The target was a Streptomyces protein of peptidase inhibitor family I36, or possibly one domain of it. Its site combined strands bearing aromatic side chains with loops rich in glycine and proline.

Target sequence: MAGPATADSSGASAAECPPGGSLCLYEGTDFTGERFTVSSLGPGGVCVSLVDHGWGDRARSAINTHSGHAAMFLNDDCLGGPYQVPGNSSLADFGSFVPKSVWVPAD

Starting minibinder, 69 residues: LIRVTLVARRISPKVVAAEHDGGAIFVEGDEAWLLMTDRRNYRAKRITIHRLSDDEIEADVEFEPIGPQ

A model of the two together, with the target as the first chain:
Amino acid sequence: MAGPATADSSGASAAECPPGGSLCLYEGTDFTGERFTVSSLGPGGVCVSLVDHGWGDRARSAINTHSGHAAMFLNDDCLGGPYQVPGNSSLADFGSFVPKSVWVPAD
Amino acid sequence: LIRVTLVARRISPKVVAAEHDGGAIFVEGDEAWLLMTDRRNYRAKRITIHRLSDDEIEADVEFEPIGPQ
Repeated sequence: MAGPATADSSGASAAECPPGGSLCLYEGTDFTGERFTVSSLGPGGVCVSLVDHGWGDRARSAINTHSGHAAMFLNDDCLGGPYQVPGNSSLADFGSFVPKSVWVPAD
Repeated sequence: LIRVTLVARRISPKVVAAEHDGGAIFVEGDEAWLLMTDRRNYRAKRITIHRLSDDEIEADVEFEPIGPQ
């Protein structure tokens, strides 16, 4: 089973992603719209269902402030070949990819 | 390619994962993918798993050159 994680859609700060270990998903491209933020709280990486948090198929861009790579999956439960968001980087436009789950590293 | 043996953990009902050097390997049934350190590729690379258990993955992993120059 996945370890503990924090997932939070509060605070509609479209531009700012917390430094040092967050995956920020944005409703719009280019980091616009509502933000949903994911971090692992435990010693290992964690799979988080976006569907369970009302964020399935909603994200269109992401910022990753973890040092390690994060993964986005088309299916819930981290199923399918993932798209990655490189550590300390961002992806301004997912194109046709719309995630239902993510995995974030523990870092 | 370097063969690595990594501590793995089940992260969902059908997926086992291991972290390695800033990236990760995901195994779902007969399929496995590597999150690469190469920032130029957004789709995870499909890889071959030599051995899998609930707590260990053995795989061949390509290393990237040290970061962007």

All structures and binding outcomes here were computed, not measured. Each mutant was compared with the reference, the best design up to that point, which was initially the starting minibinder. Edits always refer to the binder.

The first mutant combined p.Glu19Arg, p.Gly22Glu and p.Tyr42Arg. Glu19 lay against the target's Trp103 and Pro105 and hydrogen-bonded to its Gly45 backbone. Gly22 shared a backbone hydrogen bond with target His69, while Tyr42 had no lasting partner. Predicted binding was much weaker, and the mutant could not be placed reliably. Reversing a charge or replacing a flexible loop glycine could each have been responsible.

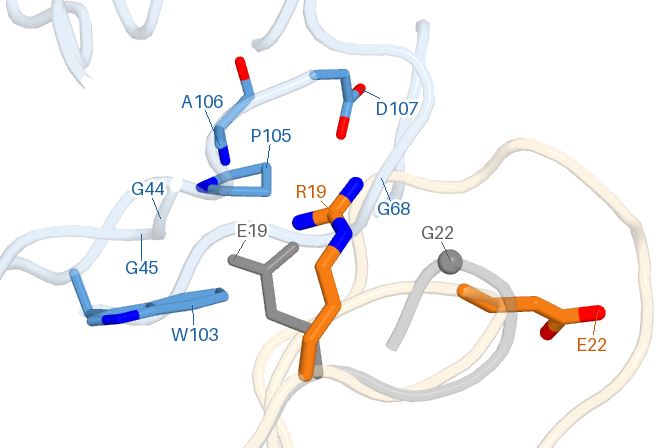
Edits p.Glu19Arg and p.Gly22Glu on the reference pose near target Gly45, Trp103 and Pro105, with old side chains gray, new ones orange and target residues blue. Only one of the repeated predictions is pictured each time, with dashes for its possible hydrogen bonds; some don't hold up in repeat predictions, and the text doesn't count them.

Next came p.Glu19Gln, p.Phe26His and p.Glu28Leu. Phe26 sat among the target's Ala71, Phe73, Pro82 and Trp103, and Glu28 touched target Leu79 and hydrogen-bonded to the Gly80 backbone. Predicted binding weakened sharply, leaving no dependable pose. Histidine may have been too polar for that hydrophobic patch, and leucine's side chain cannot form hydrogen bonds.

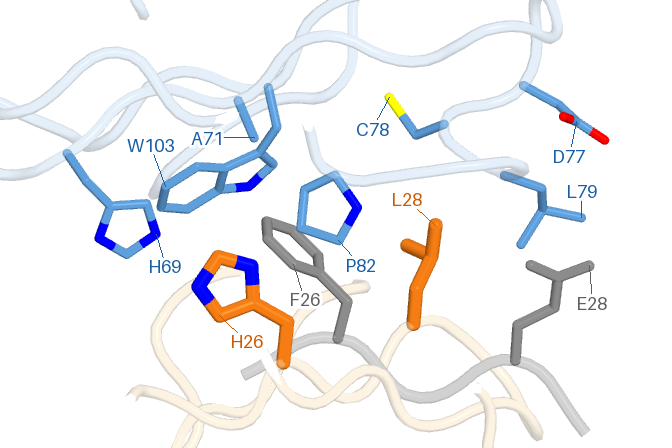
Edits p.Phe26His and p.Glu28Leu near target Ala71, Leu79, Pro82 and Trp103.

The pair p.Glu19Asp and p.Leu35Arg shortened the acid beside target Trp103 and replaced a leucine that rested on target His69 and Pro82. The result was far weaker predicted binding and an uncertain placement. Aspartate may have lacked reach, or arginine may have brought charge to a surface better suited to hydrocarbon.

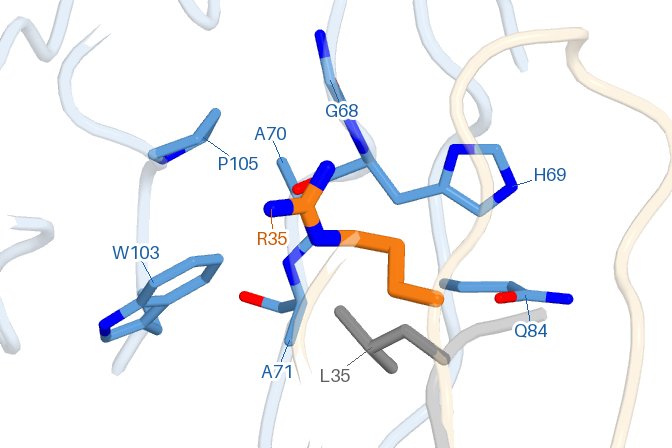
Edit p.Leu35Arg on the reference pose near target His69, Ala71 and Trp103.

With p.Phe26Thr, p.Glu28Lys and p.Ala44Ile, a mutant changed the ring in the hydrophobic patch, the acid at target Gly80, and an alanine with no regular contact. Predicted binding was again much weaker, without a trustworthy pose. Threonine covers far less surface than phenylalanine, a plausible cost, though the charge reversal could also have mattered.

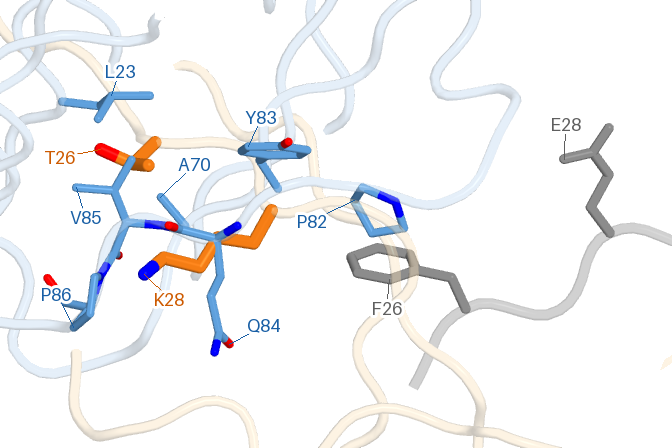
Edits p.Phe26Thr and p.Glu28Lys on the reference pose, with target Pro82, Tyr83 and Gln84.

Another mutant carried p.Phe26Tyr, p.Leu35Tyr and p.Tyr42Phe. Phe26 and Leu35 both touched target Pro82, whereas Tyr42 stood clear. Predicted binding fell steeply, and no arrangement was convincing. Two enlarged side chains may have crowded the same proline.

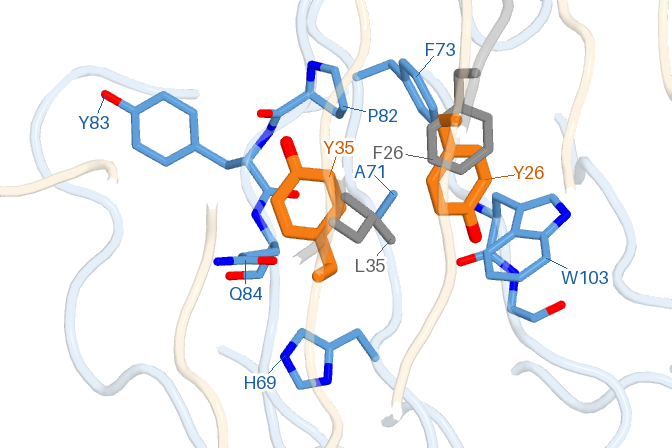
Edits p.Leu35Tyr and p.Phe26Tyr on the reference pose near target His69, Phe73, Pro82 and Trp103.

The edits p.Glu28Thr and p.Leu35Gly trimmed the residue reaching target Leu79 and Gly80 and removed the side chain against target His69 and Pro82. Much weaker predicted binding followed, with the pose in doubt. Both edits probably gave up contact, and glycine also tends to destabilize strands.

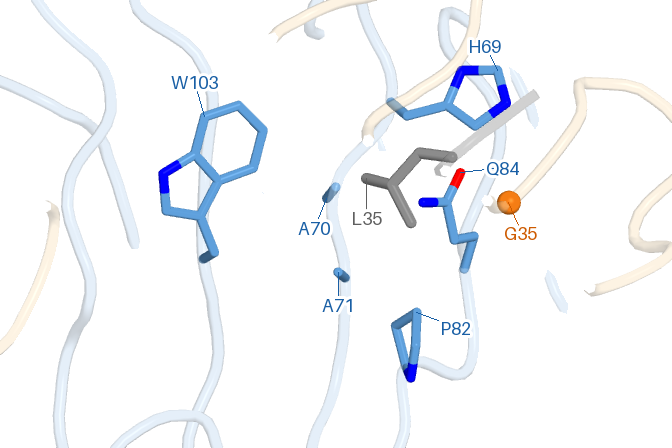
Edit p.Leu35Gly near target His69, Ala71 and Pro82.

Then p.Ile11Leu, p.Met36Pro and p.Ala59Val were made together. Ile11 nestled against target Cys47 and Trp103, the Met36 backbone hydrogen-bonded to target His69, and Ala59 had no steady partner. Predicted binding was far weaker and the placement unreliable. Proline was a natural suspect, since it lacks an amide hydrogen and disrupts strands, but it was not tested alone.

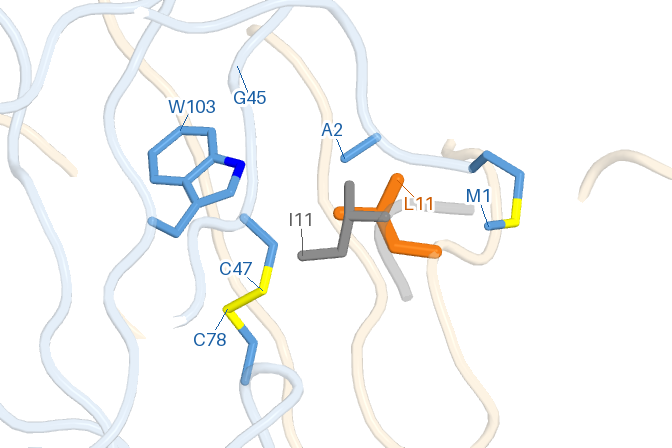
Edit p.Ile11Leu on the reference pose near target Cys47, Cys78 and Trp103.

The following mutant joined p.Arg9Pro, p.Glu31Asp and p.Met36Asp. Arg9 touched target Gly44 and hydrogen-bonded to the Gly45 backbone, Met36 made its backbone bond to target His69, and Glu31 had no consistent contact. This greatly weakened predicted binding and left the pose unresolved. Proline and aspartate are both poor strand formers, so the binder's sheet may have suffered.

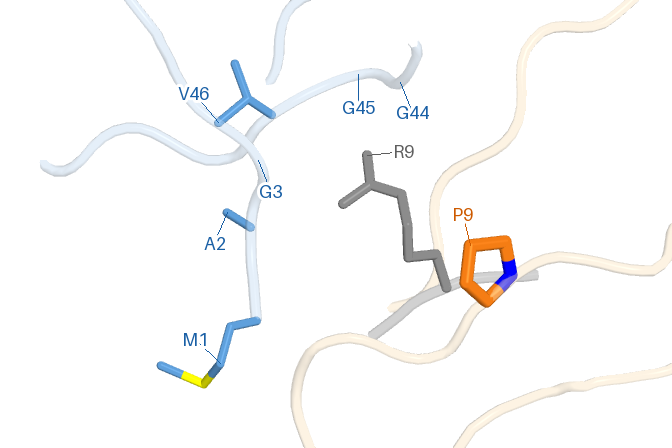
Edit p.Arg9Pro on the reference pose near target Gly44 and Gly45.

The single edit p.Gly23Leu added a side chain to a strand residue that only grazed target His69. Predicted binding became much weaker, with no credible pose. Glycine may have been needed for its small size or its backbone freedom, immediately after the hydrogen-bonding Gly22.

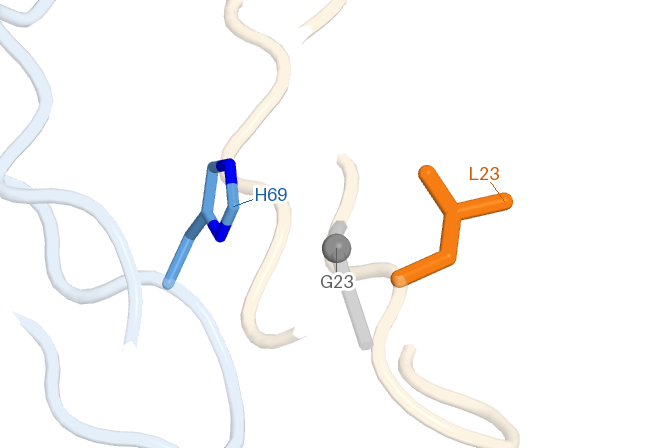
Edit p.Gly23Leu on the reference pose beside target His69.

The two binder residues flanking target Pro82 were revisited with p.Phe26Tyr and p.Leu35Phe. Predicted binding was far weaker, and the complex remained ill defined. As in the earlier tyrosine mutant, a hydroxyl at 26 came with a ring at 35, so their effects could not be separated.

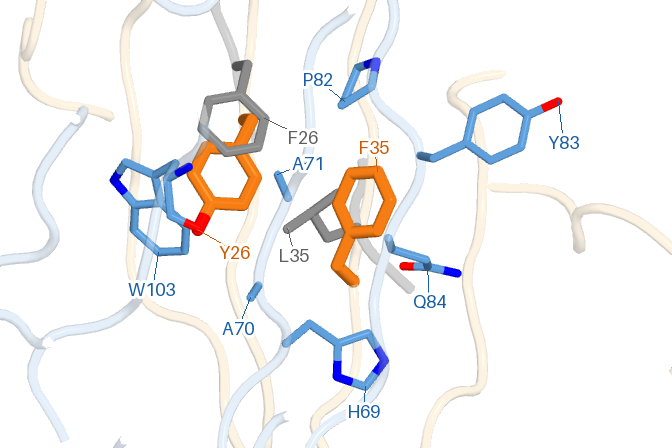
Edits p.Phe26Tyr and p.Leu35Phe on the reference pose near target Ala71, Pro82 and Trp103.

In p.Thr37Val, p.Arg43Glu and p.Ala44Leu, only Thr37 had even brushed the target, at His69. Predicted binding dropped heavily, and no pose could be trusted. The contacts did not explain this.

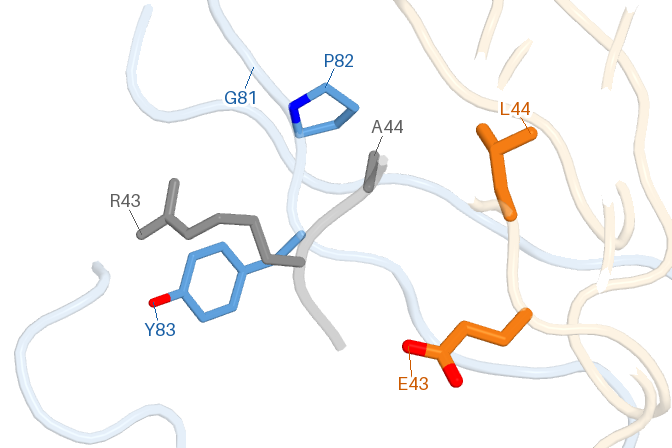
Edits p.Arg43Glu and p.Ala44Leu on the reference pose, with target Gly81, Pro82 and Tyr83.

Neighbors in one strand were changed by p.Leu34Tyr and p.Leu35Met. Leu34 had no lasting target contact, while Leu35 met target His69 and Pro82. Predicted binding was stronger, and this mutant became the reference. Met35 kept both partners and added the target's Ala70, Ala71, Gln84 and Trp103, while Tyr34 stayed out of the interface. The flexible, unbranched methionine may have fitted this surface well, although an indirect contribution from Tyr34 remained possible.

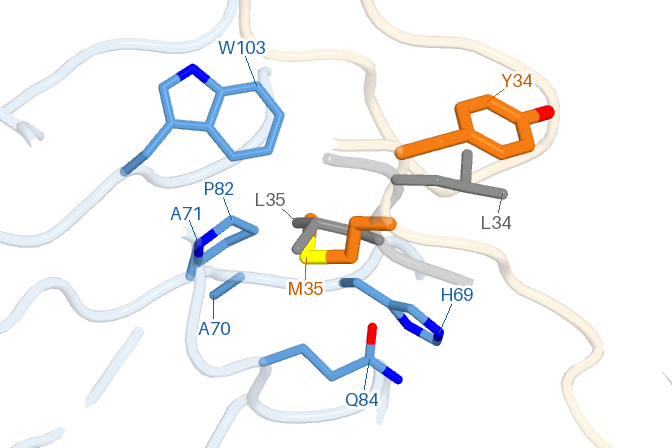
Edits p.Leu35Met and p.Leu34Tyr with target His69, Ala70, Ala71, Pro82, Gln84 and Trp103.

The edit p.Ile47Leu exchanged isomers at a strand position with no regular target contact. It strengthened predicted binding and was carried into the reference. Leu47 made no steady contact either, but binder Asn41 gained hydrogen bonds to target Gln84 and the Pro82 backbone, and binder Gln69 came to rest on target Tyr83. Repacking within the binder may have shifted these residues into reach.

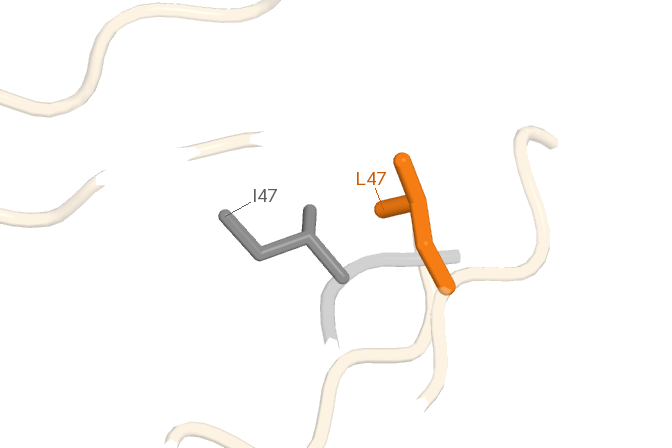
Edit p.Ile47Leu, with the earlier binder laid onto the new pose and no target residue close enough to draw.

Next, p.Ala17Glu placed an acid where alanine lightly touched target Trp103. Predicted binding was much weaker, with no reliable placement. The longer, charged side chain may not have fitted beside the indole ring.

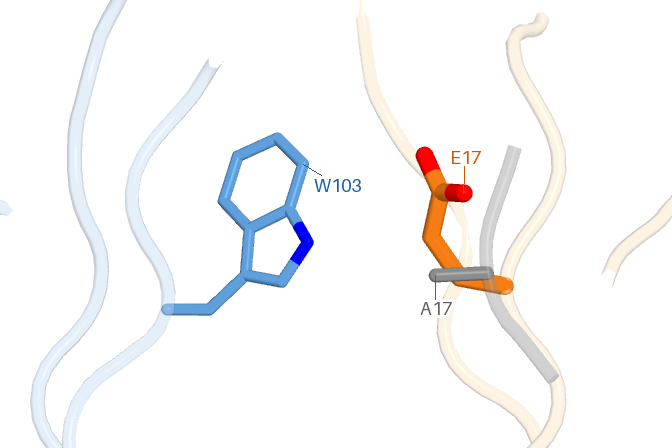
Edit p.Ala17Glu beside target Trp103.

The edit p.Met35Leu restored the original residue where methionine spanned the target's His69, Ala70, Ala71, Pro82, Gln84 and Trp103. Predicted binding weakened greatly. Leu35 retained only Ala71, Pro82 and Gln84, and binder Gln69 lost its packing and hydrogen bond with target Gln84. In this background, methionine's reach apparently mattered.

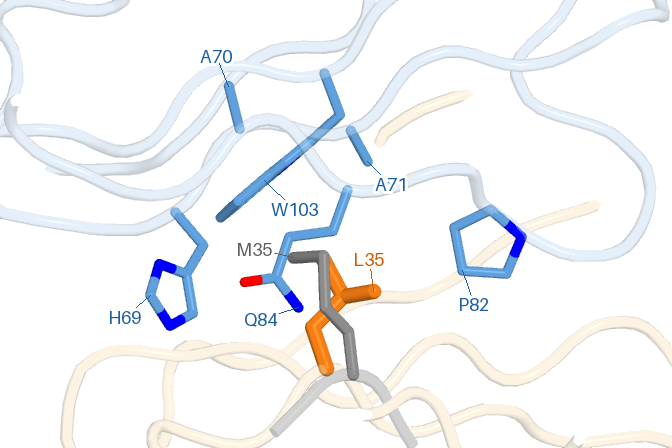
Edit p.Met35Leu near target His69, Ala71, Pro82, Gln84 and Trp103.

With p.Ala17Leu, the alanine at the edge of target Trp103 became a larger hydrophobic residue. Predicted binding was far weaker and the pose uncertain. Since glutamate had fared similarly, size seemed a likelier explanation than charge.

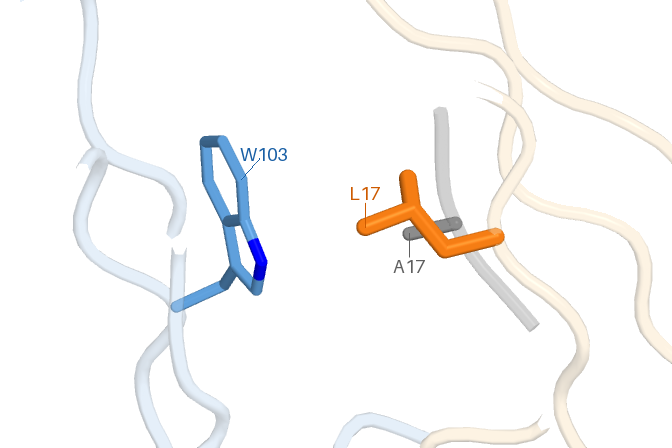
Edit p.Ala17Leu beside target Trp103.

A further mutant combined p.Leu6Val, p.Met35Leu and p.Met36Ala. Leu6 had no steady target partner, Met35 made its broad contact, and the Met36 backbone by now hydrogen-bonded to target Gln84. Predicted binding was much stronger, making this the reference. Leu35 again touched only target Ala71, Pro82 and Gln84, and Val6 stayed out of contact, but the Ala36 backbone bonded to target His69. Binder Pro13 and Val15 gained contacts with target Asp77 and Leu79, respectively, while binder Arg9 left target Gly44 and binder Asn41 lost its bond to target Pro82. Because p.Met35Leu alone had weakened predicted binding, one or both of its companions evidently changed the result, perhaps by letting the sheet settle differently.

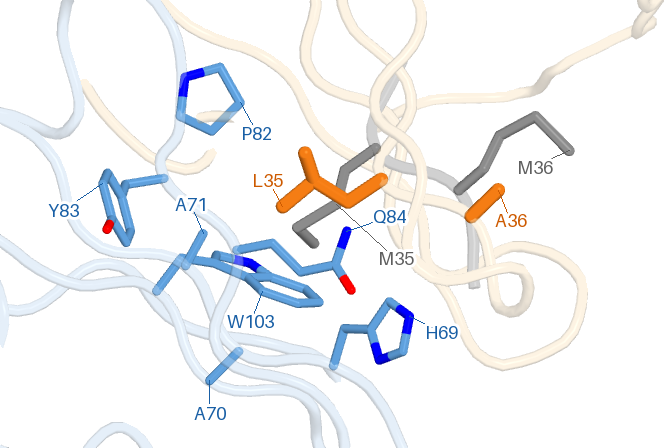
Edits p.Met35Leu and p.Met36Ala near target His69, Ala71, Pro82 and Gln84.

That mutant was the best design overall, with a confidently modelled interface and far stronger predicted binding than the start. It retained p.Leu6Val, p.Leu34Tyr, p.Met36Ala and p.Ile47Leu.

Final sequence: LIRVTVVARRISPKVVAAEHDGGAIFVEGDEAWYLATDRRNYRAKRLTIHRLSDDEIEADVEFEPIGPQ

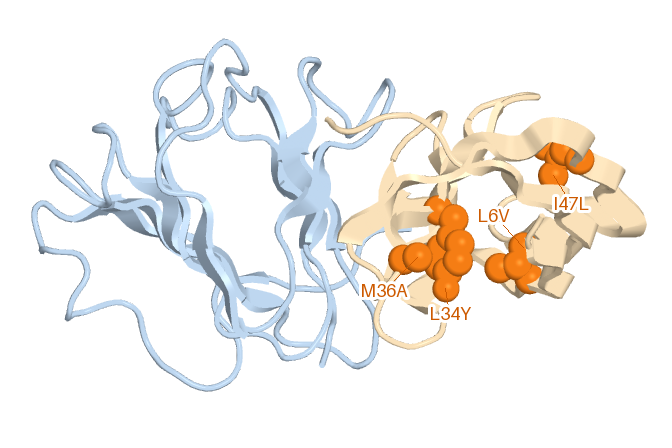
The final complex, with the target pale blue, the binder pale orange and side chains that differ from the start as orange spheres.

The predictions favored a hydrophobic center, with binder Phe26 against target Ala71, Phe73, Pro82 and Trp103, and binder Ile11 and Ala24 also meeting that tryptophan. Binder Trp33 covered target Gly80 to Pro82. Position 35 suited a flexible or aliphatic hydrophobic side chain: methionine in one background, leucine alongside Val6 and Ala36. Around this center, the favored design hydrogen-bonded to the target's His69 through the Gly22 and Ala36 backbones, to Asp77 through Ser12, to Gly80 through Glu28, to Ala106 through Glu19, and to Gln84 through Asn41 and Gln69.

The clearest thing to avoid was added bulk at binder Ala17 or Gly23. Replacing Glu19, Phe26 or Glu28, putting a ring, a charge or glycine at 35, and placing proline in contacting strands were also disfavored, though only in combination with other edits. Residues outside the interface counted too, and the predictions favored leucine over isoleucine at binder position 47.